# Designing a minibinder against a fungal ferroxidase

The target is a ferroxidase from Agaricomycetes, possibly a single domain of it.

Target sequence: MYSELPIERYHAISDATMDTMLDNLENLLDDLGKSEFEVEYSSGVLTLILGEHGTYVINKQPPNKQIWLSSPFSGPKRYDYEPEKDNWYYARDGRALGDLLNEELSKALDRKVDLGLSDVSSL

Starting binder sequence: RRRRSAISIRRIIEALIERLLRALRRFRRNAAAAAEDGAAPPPAAPEPEDALEDIKFMLEMILQLLERIQ

Predicted complex (target, then binder):
Amino acid sequence: MYSELPIERYHAISDATMDTMLDNLENLLDDLGKSEFEVEYSSGVLTLILGEHGTYVINKQPPNKQIWLSSPFSGPKRYDYEPEKDNWYYARDGRALGDLLNEELSKALDRKVDLGLSDVSSL
Amino acid sequence: RRRRSAISIRRIIEALIERLLRALRRFRRNAAAAAEDGAAPPPAAPEPEDALEDIKFMLEMILQLLERIQ
């Protein structure tokens, strides 16, 4: 039950998570240099277009104090902040948001991808 | 200088709708297979409650993006 997380702290941690993700994705796309790949973050919604691989949609969900993900590879997931691990986790599969994204993007792009999404309260 | 992208919200919504439709078709196939005597469910089929929750999430994401088209 994550209703105990103050909304101000949810925004601080989730905004830092989204901003870090965006910065690292922008650097990744710049390194790849593929004009059909695009990333945008606006109004709490991050959209990552990877051409034939598909499109990720990742957004803050303040009413639930979650981060929501629609992956073109693994489908929809809801992430809760777990203070003991200082990370965003999806209860159904026990995986951190950053670990899922690093794995999927590394596989799809055939290179090591690290979005830096650990210790998220310190970002 | 930040990269500016004019990502089309319509393209994003279309992609999410296609994912939603695919999930709905899979849910119906899994329900039909589970009702058949002796039929095996498709591999990796999610539990029905989880599948419906995933469908709900995809619809909610689409609705949020639709509100931004104005």

Every structure and every verdict on binding here comes from computation, not experiment.

## 1. What does D50N do in the binder's second helix?

D50N is predicted to destabilize the complex. The binder's D50 rests against the target's R92 and forms a salt bridge with it. With neutral asparagine, no reliable pose emerges, so the charge may help anchor this starting design.

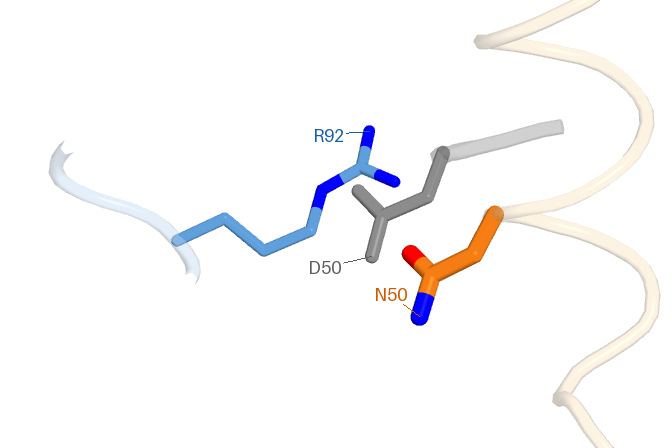
D50N beside target R92, with the old side chain gray, the new one orange and target residues blue. Throughout, dashed lines are the polar contacts of just the one model drawn; the discussion ignores those that don't recur across predictions.

## 2. How does M58W+R68M fare?

The pair leaves predicted stability about the same. Tryptophan keeps the contact with target P76 and adds S70, while methionine trades a hydrogen bond to the target's S42 backbone for packing against S42 and V45. Binder D54 loses its salt bridge to target R92, so gains and losses may cancel. Neither swap is kept.

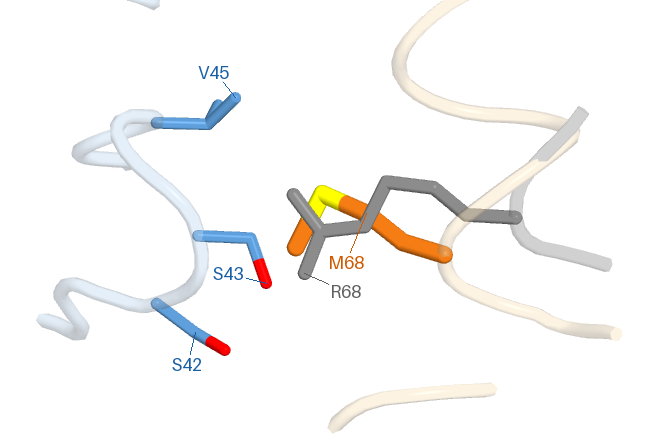
R68M with target S42, S43 and V45.

## 3. What happens with R3M in the opening loop?

R3M makes little difference to predicted stability and is set aside. Arginine touches target L29, pairs with D30 and hydrogen-bonds to the F37 backbone. Methionine holds none of these contacts, which suggests they contribute little.

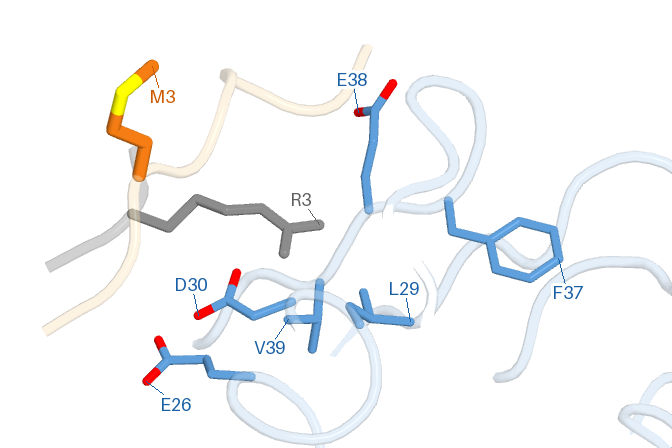
R3M near target L29, D30 and F37.

## 4. What about glutamine, in D50Q?

D50Q is expected to destabilize the complex. Longer than aspartate and uncharged, glutamine cannot form the salt bridge to target R92, and the binder's placement again becomes uncertain.

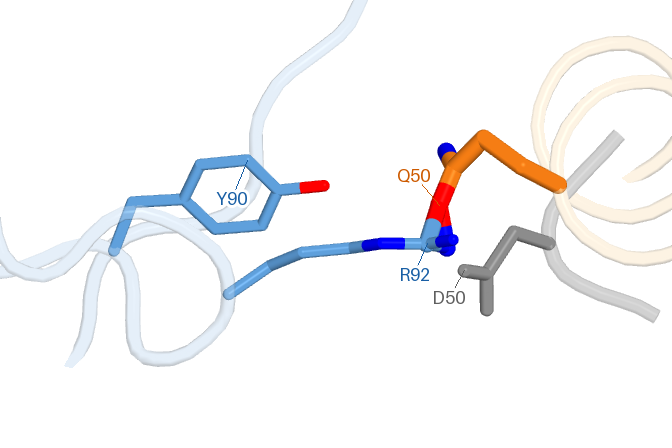
D50Q beside target Y90 and R92.

## 5. What comes of D54F+M61E?

Together they are predicted to destabilize the complex, and no dependable pose is found. Phenylalanine removes the acid that paired with target R92, while glutamate puts a charge where methionine lay against target W68 and S70. Either could be responsible.

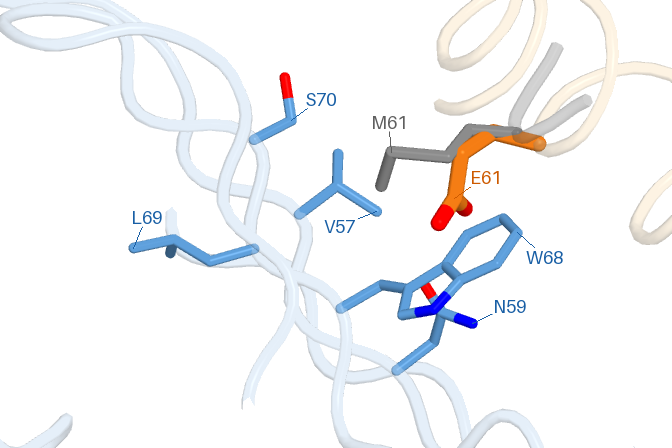
M61E among target V57, N59, W68 and S70.

## 6. What does A15V do in the first helix?

A15V is predicted to stabilize the complex and becomes the best design so far. Alanine has no lasting contact with the target, whereas the larger valine just grazes its T55. It may fill a little space at the interface's edge, though so light a touch hardly explains the gain.

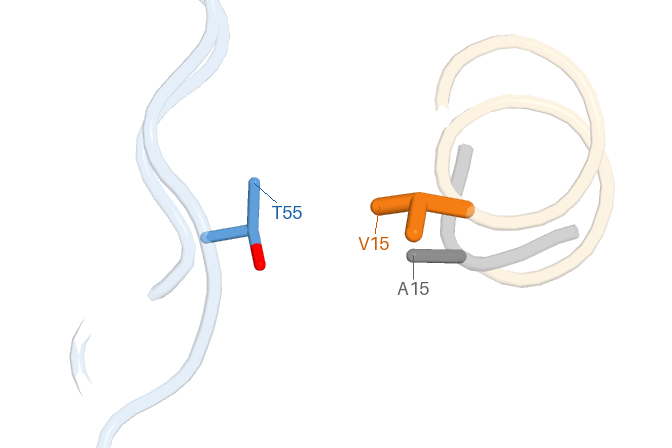
A15V beside target T55.

## 7. How does D50W compare?

A large destabilization is predicted for D50W. The salt bridge to target R92 is no longer possible, and the binder finds no convincing pose. The bulky ring may also crowd the neighboring target loop.

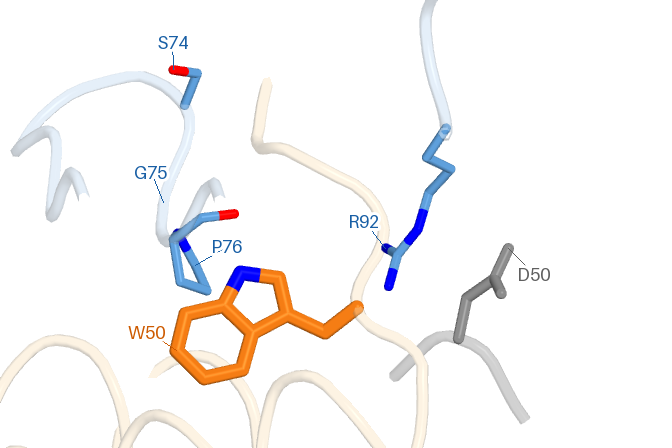
D50W laid onto the earlier design's pose, near target G75, P76 and R92.

## 8. What is the effect of I7L+E53L?

This variant is predicted to destabilize the complex. Binder I7 lies against target E40, T47 and I49, with a backbone hydrogen bond to E40, but leucine retains only I49. At binder position 53, a salt bridge to target R78 dwindles to a faint touch. The two losses cannot be weighed separately.

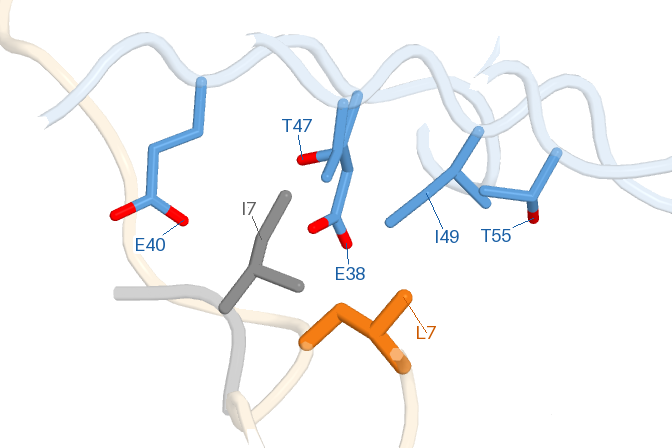
I7L with target E40, T47 and I49.

## 9. And I7R+L16A?

The prediction is a severely destabilized complex with no trustworthy pose. Arginine brings a long, charged side chain to isoleucine's spot on the target's strands, and alanine is probably too short to replace L16 against target V57. Neither swap is tested alone.

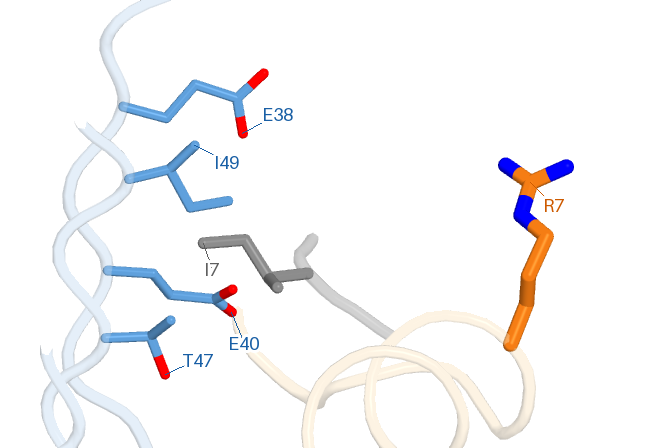
I7R laid onto the earlier design's pose, near target E38, E40, T47 and I49.

## 10. What does F57T change in the second helix?

F57T is predicted to stabilize the complex greatly, making this the best design so far. Phenylalanine packs against target W68, P76 and R78. Threonine keeps the first two and hydrogen-bonds to R78, so a small polar side chain may suit this partly charged site better. Contacts shift elsewhere too: binder I7 gains target E38 and V39, and binder I12 moves from target V57 to I49.

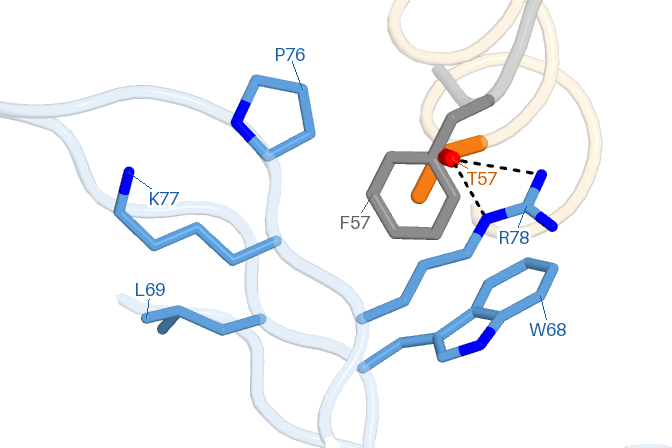
F57T with target W68, P76 and R78.

## 11. How does the longer acid of D54E fare?

D54E is expected to destabilize the complex sharply. Glutamate still touches target P76 but loses aspartate's salt bridge to R92. The charge is unchanged, so the extra carbon probably leaves the acid poorly placed.

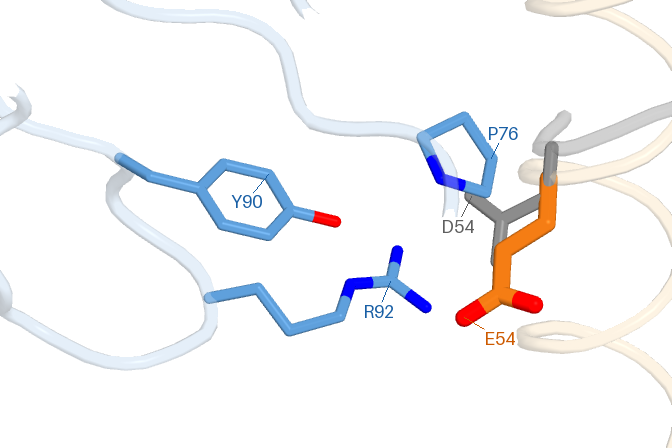
D54E beside target P76, Y90 and R92.

## 12. What follows from I7E+D50N?

The combination is predicted to stabilize the complex, and both swaps enter the best design so far. E7 gives up all of isoleucine's target contacts, while binder R4 gains a salt bridge to target E38 and hydrogen bonds to T47. N50 stays against target R92, with a backbone hydrogen bond in place of the salt bridge.

Vacating the strands may make room for R4, but neither swap can claim the credit. D50N alone was unfavorable in the starting design, so its effect may depend on the rest of the binder.

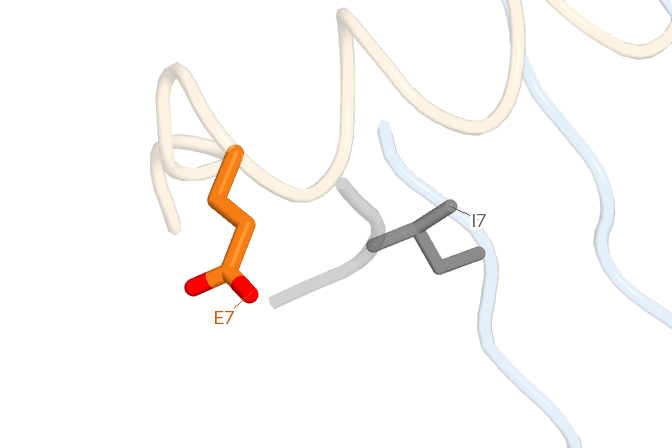
I7E, with the old binder laid onto the new pose and no target residue close enough to draw.

## 13. What does R4Y do in the opening loop?

R4Y is predicted to destabilize the complex. Tyrosine still packs against and hydrogen-bonds to target E40 and T47, but it loses arginine's salt bridges to E38 and E40 and its contact with I49. This acidic patch appears to prefer a positive partner.

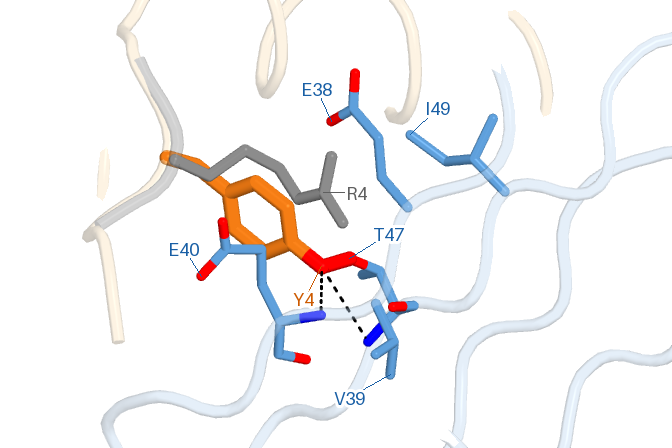
R4Y with target E38, E40, T47 and I49.

## 14. How does E60Q compare?

Predicted stability barely moves with E60Q, which is not retained. Both side chains lie against target W68, suggesting that this contact does not need a charge.

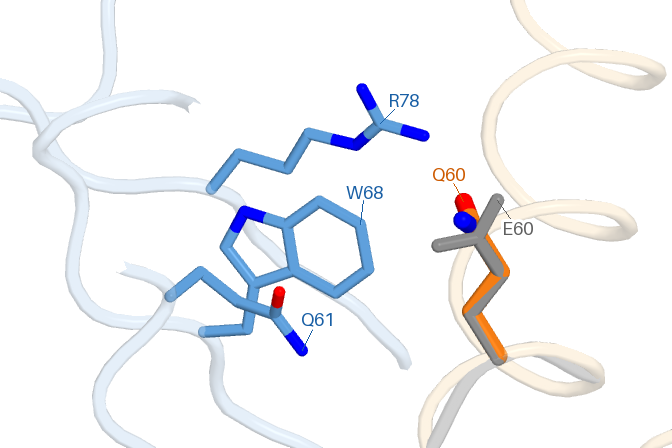
E60Q near target Q61, W68 and R78.

## 15. What about A32R in the first helix?

A32R is computed to be roughly neutral and is not adopted. Neither residue makes steady contact with the target, so the added charge probably just meets solvent.

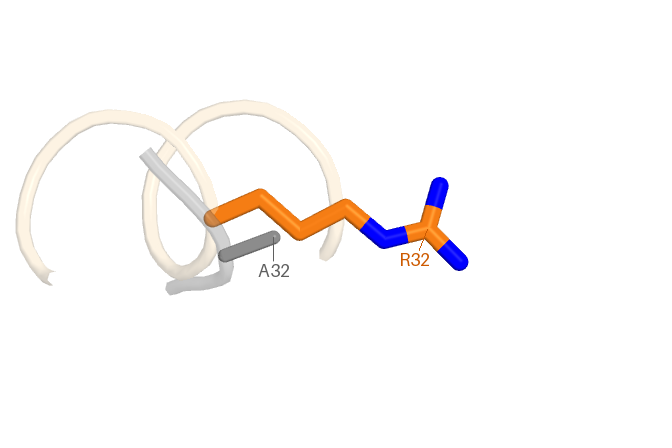
A32R, with no target residue close enough to draw.

## 16. What happens with R19S?

R19S is predicted to destabilize the complex heavily. Arginine hydrogen-bonds to the target's T55 and S70 backbones and the S70 side chain, and rests on P72. Serine only brushes S70, apparently too short to span this network. Binder R4 also loses some contacts.

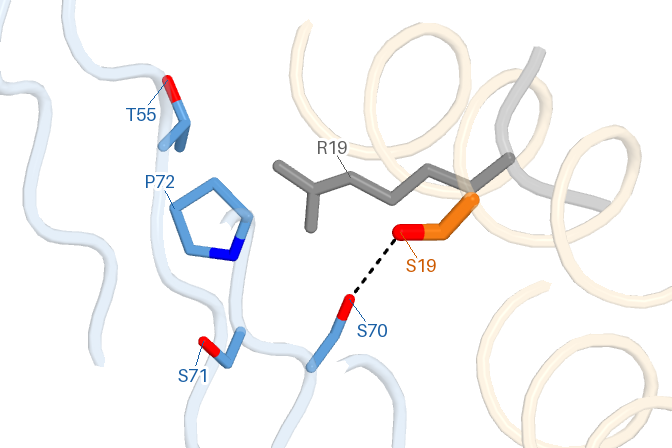
R19S with target T55, S70 and P72.

## 17. What comes of M58H+R68L?

The pair is expected to destabilize the complex. Histidine keeps target P76 and adds a hydrogen bond to S70, while leucine exchanges a salt bridge with target E40 for packing on S43. Binder R4 also loses its bridge to target E38. Weaker charge pairing is a plausible cause, though the swaps are not separated.

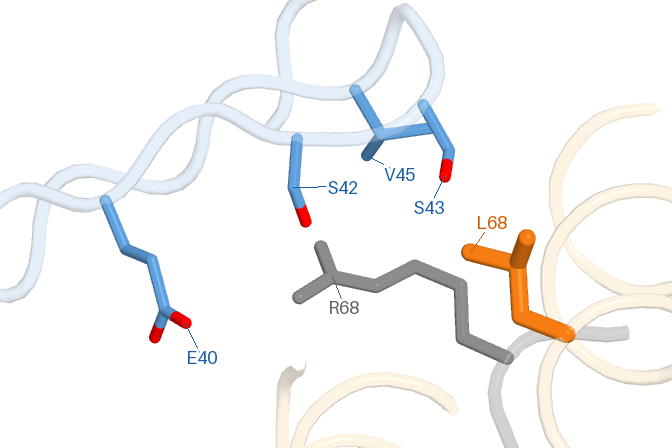
R68L near target E40, S42 and S43.

## 18. How does R4Y+L21Q fare?

Destabilization is predicted for this variant. Tyrosine spreads onto target S42 and V45 but again lacks the salt bridges to E38 and E40. Binder position 21 has no steady target contact before or after, and R4Y was unfavorable alone, so it is the likelier cause.

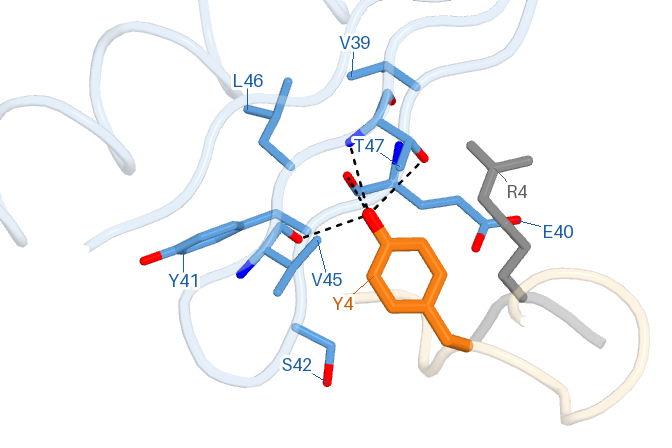
R4Y among target E40, S42, V45 and T47.

## 19. What does A40N do in the loop between the helices?

A40N leaves the complex about as stable in the prediction and is not carried forward. Neither side chain holds a contact with the target. Binder L65 picks up target V57, without evident benefit.

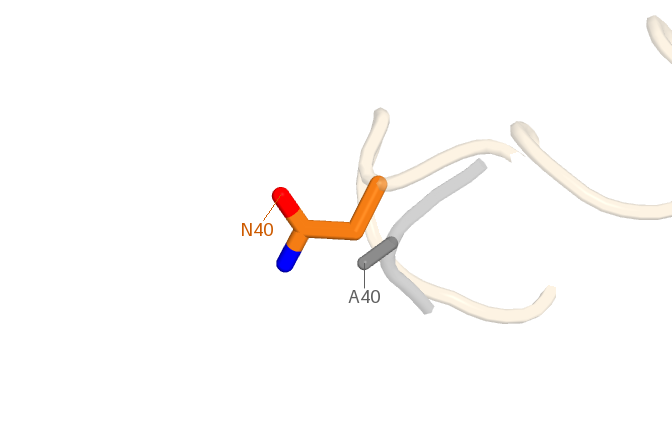
A40N, with no target residue near enough to draw.

## Which design is best overall?

The best design carries I7E+A15V+D50N+F57T. It is predicted to form a far more stable complex than the starting binder, with a confidently modelled interface.

Final binder sequence: RRRRSAESIRRIIEVLIERLLRALRRFRRNAAAAAEDGAAPPPAAPEPENALEDIKTMLEMILQLLERIQ

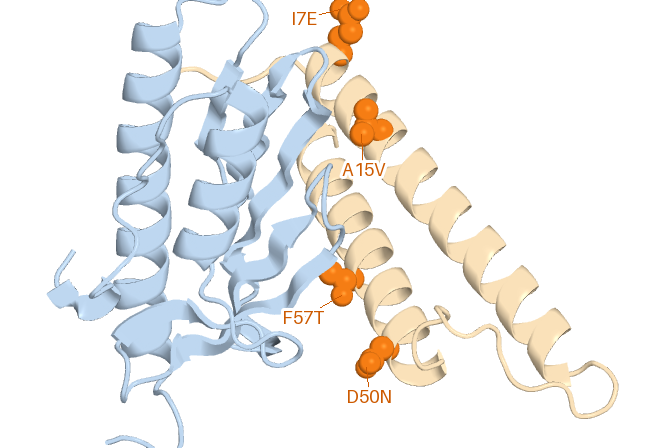
The final complex, with the target pale blue, the binder pale orange and the changed side chains as orange spheres.

## What does this target want from a binder?

The predictions favor positive charge facing the target's acidic E38 and E40, supplied by binder R4 and R68, and a long hydrogen-bond donor, binder R19, reaching target T55 and S70. Target R92 favors a short acid at binder position 54, with E53 also pairing there and N50 alongside. At binder position 57, small, polar threonine is strongly preferred to phenylalanine between target W68, P76 and R78.

Nonpolar side chains cover the strands: binder I12 on target T47, I49 and T55, L16 on V57, M61 on V57 and W68, and L65 on V45. None of these binder positions is varied alone, so their importance is inferred mainly from the model. Valine is favored over alanine at binder position 15.

The predictions argue against shortening binder R19, lengthening D54, replacing R4 with tyrosine or putting tryptophan at position 50. They also caution that extra contacts need not make up for a lost salt bridge, and that a swap unfavorable in one design can be part of a gain in another.